# Fitting a minibinder to a peptidase M23 domain

How do you grip a site that mixes greasy side chains with exposed backbone and acidic groups? Nonpolar surface favors burial, but polar atoms pay for losing water unless they find new partners. That is the problem posed by our target, a peptidase M23 domain-containing protein. All structures here are computed, and every verdict on binding comes from them rather than from measurement.

The target: MKNTLVPWILKILFGFIWLGGYGEERNIYSQASLFSQDARCIHLGVDIAQPASTPIYAPLNGRIHSFKNNDKPFDYGPTIILEHVLGDDDVHFYTLYGHLSLISLKDLSIGQSIEAGQIVGYIGEKTENGGWNPHLHFQIISDMDNMQGDYPGVASKAEALTMLHRCPDPQLILGFPEKPIIY

Our 65-residue starting binder: MSLPERIMRPYMRNLLEAYFELKKEGDPLADRVIEVARNIFRRMNPESQRAMRRYYRELREEYER

Backbone model:
């Protein structure tokens, strides 16, 4: 058995590609832009290209806080949110895993314990993940603000400083190289 | 202490502990764990970095015993 081990979101692998960086300006609301003048949004997490069915491992011990299929076009699709308590001071924070497969939501229970290194879910195919080429959206969240199964993945420019403070850089946990390594 | 530092300190301690456990087992995953630890270490403030260096030395001494 494992008595190990190692808190991982993805087991350390060679070959990953950033699709979208933390704090990056995005124009994901092209349709909204046609009807709105406030268009640009700041990314609150990271997007990591990986094939569909790639397993996603919990980086830390935690519990299932909530989960939902956010099935509007260009939304998260199947989403799992974990609550973590870390260290002596009971530091509370959350991790969000978006664009998962539908099977990732099967048989989950709110409050269910998840150990570091346990599979949280699997990256979903385009047809089930909100309409995206397969990738993981990963986000750290300081306070869920009573939300369940969903949380903003982008902020307006006006809110960006506040929201980037509330959603710390995922690199605090991921520890990936600053530039993608392609093998 | 900011939330980022409050996360990184205990998480880094866990990574360093895992590193030496994997080394004891001869598991090559140890090399990847320490690489992640180095990348996170670069983000820590100087006080946190000093604390993690001290903890690393403590763990290494125990490992080499």
């Amino acid at each position: 058995m494992k008595n190990t081990l190692v808190p991982w979101i993805l087991k350390i692998l060679f070959g990953f590609i950033w699709l979208g960086g933390y704090g990056e300006e995005r124009n994901i609301y092209s349709q909204a832009s046609l009807f709105s003048q406030d268009a640009r949004c700041i990314h609150l997490g990271v997007d990591i290209a990986q094939p569909a069915s790639t397993p996603i491992y919990a980086p830390l011990n935690g519990r299932i806080h909530s989960f939902k299929n956010n099935d509007k076009p260009f939304d998260y699709g199947p989403t799992i949110i974990l609550e973590h308590v870390l260290g002596d001071d009971d530091v509370h924070f959350y991790t969000l895993y978006g664009h998962l497969s539908l099977i990732s939501l099967k048989d989950l229970s709110i409050g269910q314990s998840i150990e570091a290194g346990q599979i949280v879910g699997y990256i979903g195919e385009k047809t089930e993940n909100g309409g995206w080429n397969p990738h993981l959206h990963f986000q750290i969240i300081s306070d869920m603000d009573n939300m369940q199964g969903d949380y903003p993945g982008v902020a307006s420019k006006a809110e960006a400083l506040t929201m980037l403070h509330r959603c710390p850089d995922p690199q605090l946990i991921l520890g990936f190289p600053e530039k993608p390594i392609i093998y | 202490m900011s939330l980022p530092e409050r996360i990184m300190r205990p998480y880094m301690r866990n990574l360093l502990e895992a590193y030496f456990e994997l080394k004891k087992e001869g598991d090559p995953l140890a090399d990847r764990v320490i690489e992640v630890a180095r990348n996170i270490f670069r983000r820590m403030n100087p006080e946190s970095q000093r604390a993690m260096r001290r903890y690393y030395r403590e763990l290494r001494e125990e490992y080499e015993r």

The binder's first helix lies against target Leu60, Leu86, Val91, Phe93 and Leu172, while its second follows the stretch from target Asp169 to Glu178. Both also reach the target's N-terminal segment. Mutations are always in the binder, and each mutant is built from and compared with the incumbent, the best design so far.

## Leucine in place of Tyr11, glutamate in place of Arg32

This mutant ranks worse. On the first helix, Tyr11 touches target Pro7, Leu60 and Ile173 and hydrogen-bonds to the Ile173 backbone. Leucine meets target Leu5 and Ile173 but cannot form that bond. On the second helix, glutamate keeps the arginine's contact with target Phe14. The binder shifts, and we cannot separate the two effects.

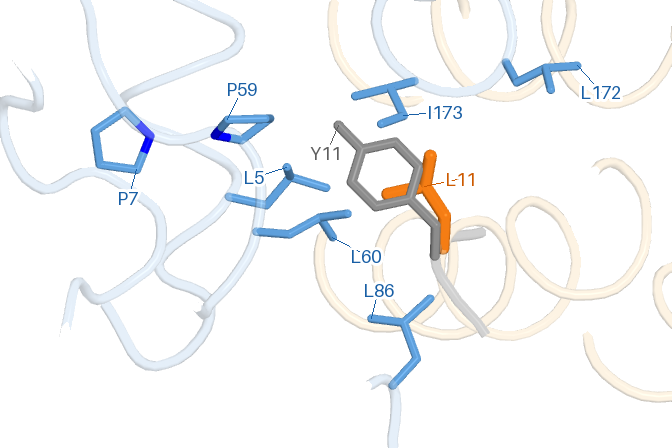
Leucine in place of Tyr11 near target Leu60 and Ile173, with the old side chain gray, the new one orange and the target blue. Here and below, any dashes link polar atoms that lie close in one sampled model; the text counts only contacts that most of the models share.

## Histidine in place of Met8

Predicted binding is far weaker. Met8, on the first helix, rests against target Leu172. Histidine meets Ile173 instead, the binder moves, and its Ile40 also loses Leu172. A polar ring may be a poor substitute for a flexible, greasy chain here.

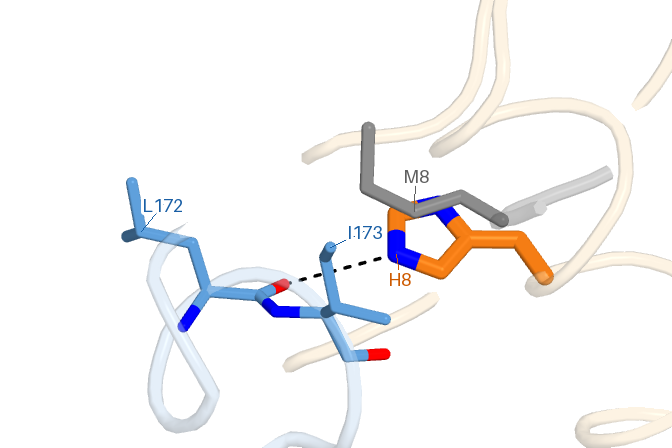
Histidine in place of Met8, beside target Leu172 and Ile173.

## Valine in place of Arg6, phenylalanine in place of Met8

The pair is computed to be strongly unfavorable. Arg6, on the first helix, lies along target Val91, whereas the short valine only grazes Val91 and Leu86. Phenylalanine retains target Leu172, but the binder shifts and its Ile40 loses Ile173. Lost reach or added bulk could be responsible.

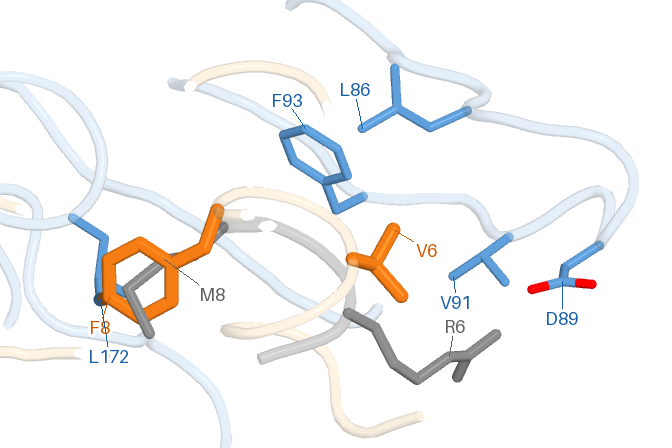
Valine in place of Arg6 and phenylalanine in place of Met8, with target Val91 and Leu172.

## Phenylalanine in place of Leu29, valine in place of Arg32, isoleucine in place of Val33

This mutant ranks much worse. In the incumbent, these second-helix residues respectively brush target Trp8 and touch Phe14 and Val6. The mutant has no reliable placement, so its contacts cannot tell us which mutation matters.

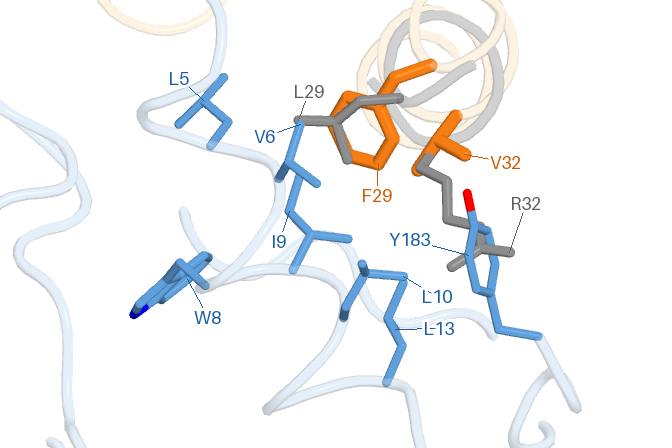
Phenylalanine in place of Leu29 and valine in place of Arg32, near target Val6, Trp8 and Leu10.

## Aspartate in place of Arg32

Predicted binding is essentially unchanged. Aspartate keeps target Phe14 and adds Leu10, while binder Tyr11 loses Pro7. Since the charge can be reversed, this position apparently has no need of a cation. We keep the incumbent.

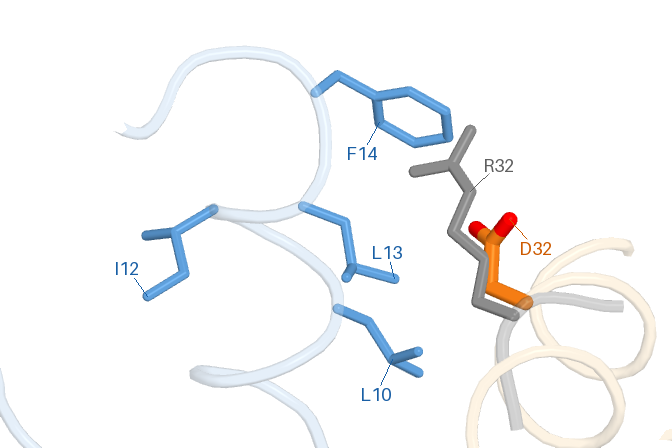
Aspartate in place of Arg32, with target Leu10 and Phe14.

## Histidine in place of Ile7

This mutation is predicted to impair binding severely. Ile7, on the first helix, sits against target Phe93, and with histidine the complex becomes uncertain. Burying polar nitrogens among hydrophobic side chains is a plausible cost.

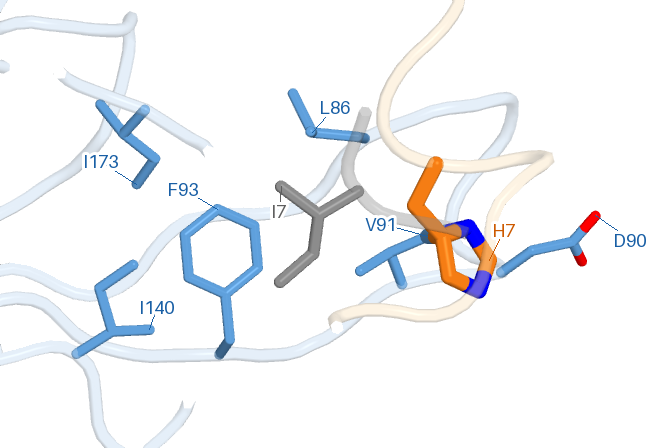
Histidine in place of Ile7, near target Val91, Phe93 and Ile173.

## Leucine in place of Ile7, phenylalanine in place of Leu15, threonine in place of Leu22

Predicted binding is much weaker. Along the first helix, Ile7 meets target Phe93, Leu15 meets Pro7, and Leu22 skims Thr4 and Val6. No dependable arrangement emerges for the mutant. Leucine preserves the hydrophobicity of position 7, so its shape, or either accompanying mutation, may be responsible.

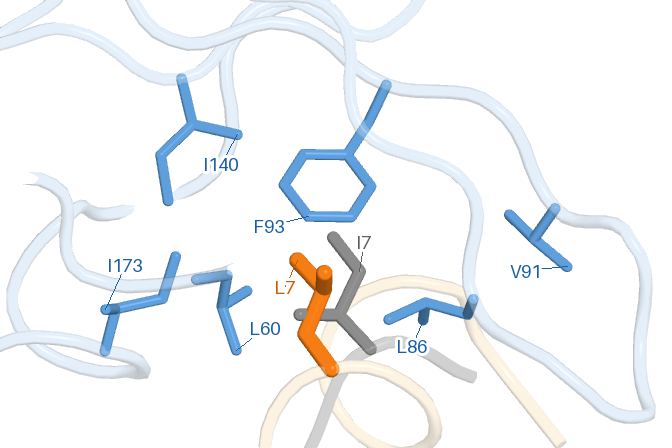
Leucine in place of Ile7, with target Leu86, Phe93 and Ile173.

## Valine in place of Arg32, tyrosine in place of Ile40

The combination is computed to be highly unfavorable, and its placement is unresolved. Arg32 touches target Phe14, while Ile40, on the second helix, nestles against Leu172, Ile173 and Gly175. Because position 32 tolerates aspartate, crowding by tyrosine is the likelier explanation, though it is not tested alone.

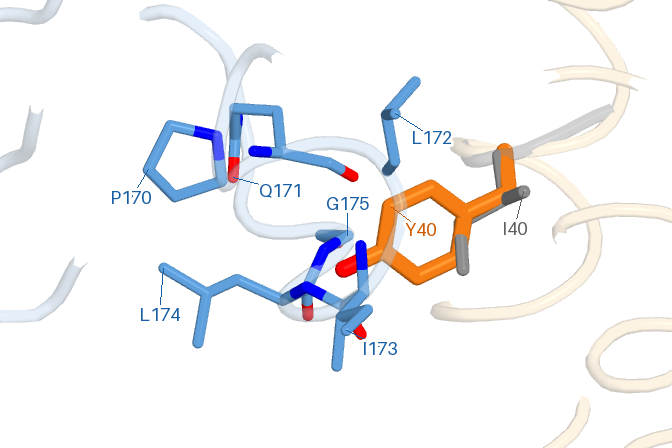
Tyrosine in place of Ile40, overlaid on the incumbent's pose beside target Leu172, Ile173 and Gly175.

## Proline in place of Arg6, aspartate in place of Glu35, glutamine in place of Arg43

This mutant ranks far worse, with no trustworthy complex. Arg6 normally touches target Val91, and Glu35 has no consistent partner. Arg43, on the second helix, forms salt bridges with target Asp169 and Glu178, which neutral glutamine cannot reproduce. Proline may also disturb the first helix.

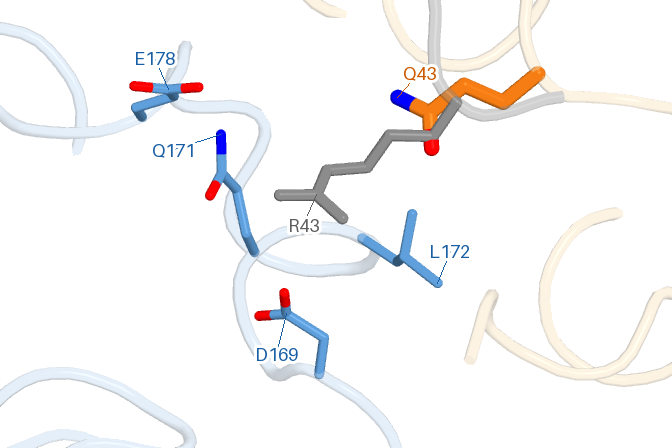
Glutamine in place of Arg43, near target Asp169 and Glu178.

## Glutamate in place of Arg43

Predicted binding weakens sharply, and the binder's position becomes uncertain. Where arginine pairs with target Asp169 and Glu178 and touches Gln171, glutamate would bring another negative charge. Lost attraction and added repulsion probably both contribute.

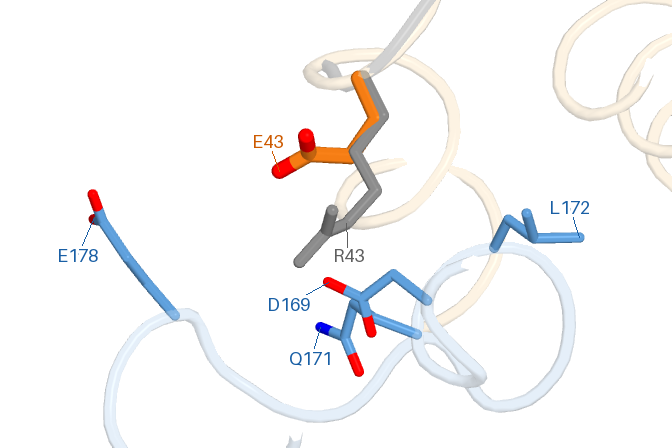
Glutamate in place of Arg43, with target Asp169, Gln171 and Glu178.

## Isoleucine in place of Met8, glutamine in place of Leu15, tyrosine in place of Leu22

Together these are predicted to impair binding greatly. The original residues respectively meet target Leu172, meet Pro7, and graze Thr4 and Val6. Branching, polarity and bulk all change at once, and without a credible complex we cannot assign the cause.

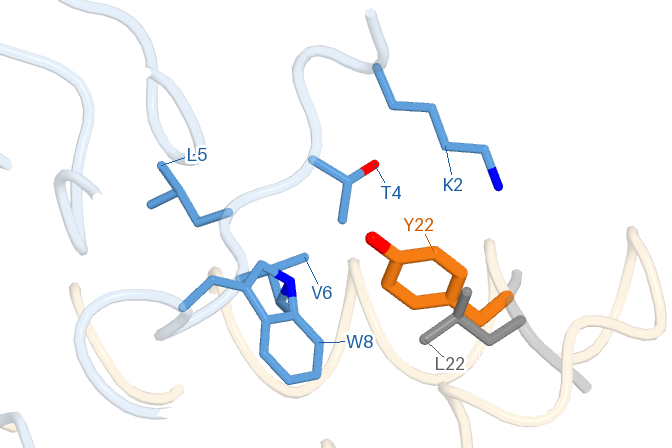
Tyrosine in place of Leu22, near target Thr4 and Val6.

## Valine in place of Asn14, alanine in place of Leu29, glycine in place of Arg32

This mutant ranks better. On the first helix, Asn14 brushes target Leu86, while valine has no steady partner. Ala29 trades a glancing contact with target Trp8 for Val6 and Leu10. Gly32 gives up target Phe14 and skims Ile9 and Leu13, which binder Val36 now engages, although Tyr11 and Leu15 lose target Pro7. Smaller side chains may let the target's N-terminal segment settle closer, but no mutation is isolated. All three enter the new incumbent.

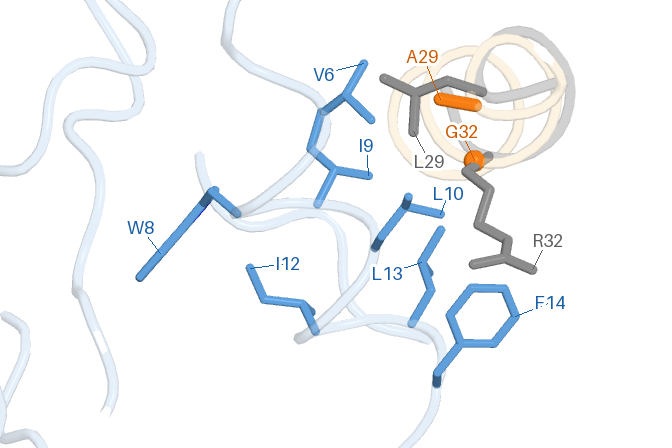
Alanine in place of Leu29 and glycine in place of Arg32, with target Val6, Ile9, Leu10 and Leu13.

## Serine in place of Tyr11

This mutation is predicted to improve binding. Serine gives up the hydrogen bond to target Ile173 and only grazes Leu60, Leu172 and Ile173. Yet binder Ile7 gains target Pro168 and Leu172, and Val14 gains Ala116, though Ile40 loses Leu172. Removing the ring may let the first helix seat better, outweighing the lost bond. We carry serine forward.

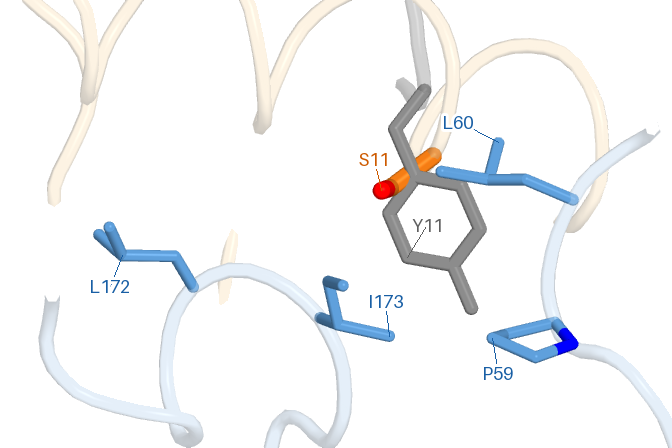
Serine in place of Tyr11, beside target Leu60, Leu172 and Ile173.

## Asparagine in place of Glu5, lysine in place of Pro10, arginine in place of Ser11

Predicted binding is far weaker, with no reliable placement. On the first helix, Glu5 has no lasting partner, Pro10 touches target Leu86, and Ser11 skims Leu60, Leu172 and Ile173. Long cationic chains may fit this hydrophobic surface poorly, but the mutations remain confounded.

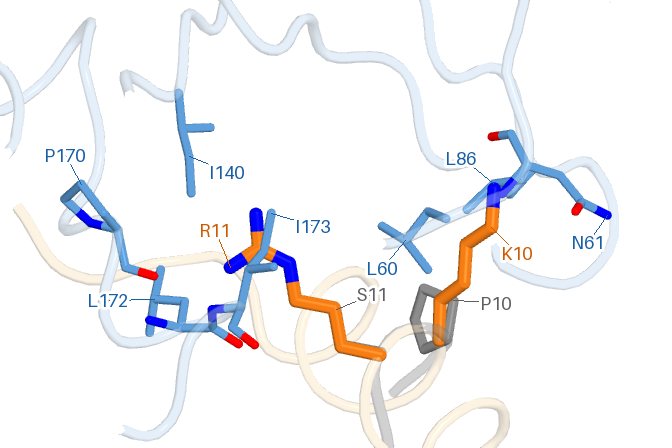
Lysine in place of Pro10 and arginine in place of Ser11, overlaid on the incumbent's pose near target Leu60, Leu86 and Ile173.

## Methionine in place of Arg6

The change is computed to be very unfavorable and leaves the complex uncertain. In this incumbent, Arg6 lies against target Val91 and hydrogen-bonds to the Asp90 backbone. Methionine offers a long nonpolar chain but neither a side-chain donor nor a charge, suggesting that arginine's polar tip matters.

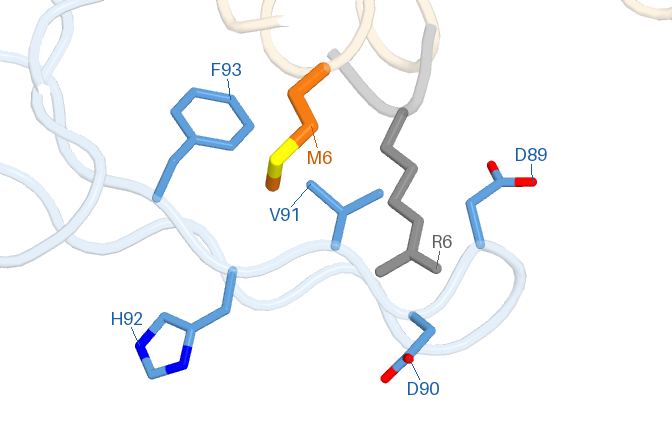
Methionine in place of Arg6, overlaid on the incumbent's pose near target Asp89, Asp90 and Val91.

## Glutamate in place of Pro10, serine in place of Val36

Predicted binding is stronger. Glutamate keeps the proline's contact with target Leu86 and adds Leu60. On the second helix, Val36 touches target Leu13 and Gly175, whereas serine leaves Leu13 and hydrogen-bonds to the backbone of Leu174 and Gly175. The binder shifts: its Arg6 forms a salt bridge with target Asp89, Leu3 gains Phe93, Val14 gains Leu60, and Ile7 loses Pro168. Removing a helical proline and satisfying exposed backbone could both help. We keep both mutations.

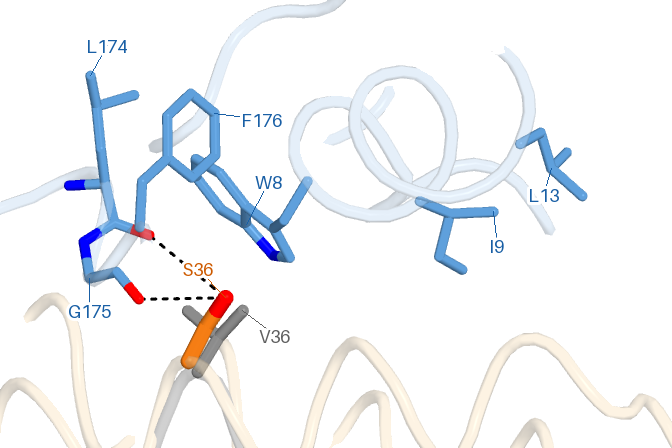
Serine in place of Val36, with target Leu13, Leu174 and Gly175.

## What this target asks of a binder

That mutant is the best design overall, ranking far better than the start, with a confidently predicted interface. It carries Glu10, Ser11, Val14, Ala29, Gly32 and Ser36.

Its sequence: MSLPERIMRESMRVLLEAYFELKKEGDPAADGVIESARNIFRRMNPESQRAMRRYYRELREEYER

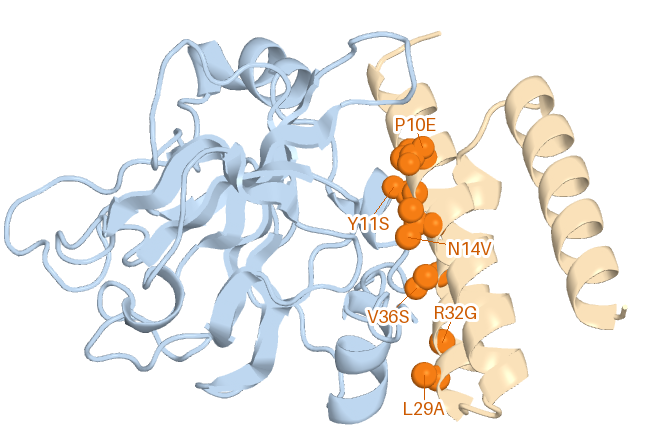
The final complex, with the target pale blue, the binder pale orange and side chains that differ from the start as orange spheres.

The predictions favor a hydrophobic center, with binder Leu3 and Ile7 against target Phe93, and Pro4, Ile7, Met8 and Ile40 around target Leu172. They favor arginine on both flanks, binder Arg6 reaching target Asp89 and Arg43 pairing with Asp169 and Glu178. Binder Ser36 and Asn39 supply hydrogen bonds to the backbone around target Gly175, while Glu10 and Val14 cover Leu60. A small serine is favored at binder position 11, as are small residues at 29 and 32, though these two are supported only in combination.

The clearest things to avoid, by these predictions, are histidine at binder position 7 or 8, methionine in place of Arg6, and an acid at 43. More tentatively, they disfavor a bulky ring at 40 and long cationic side chains at 10 and 11.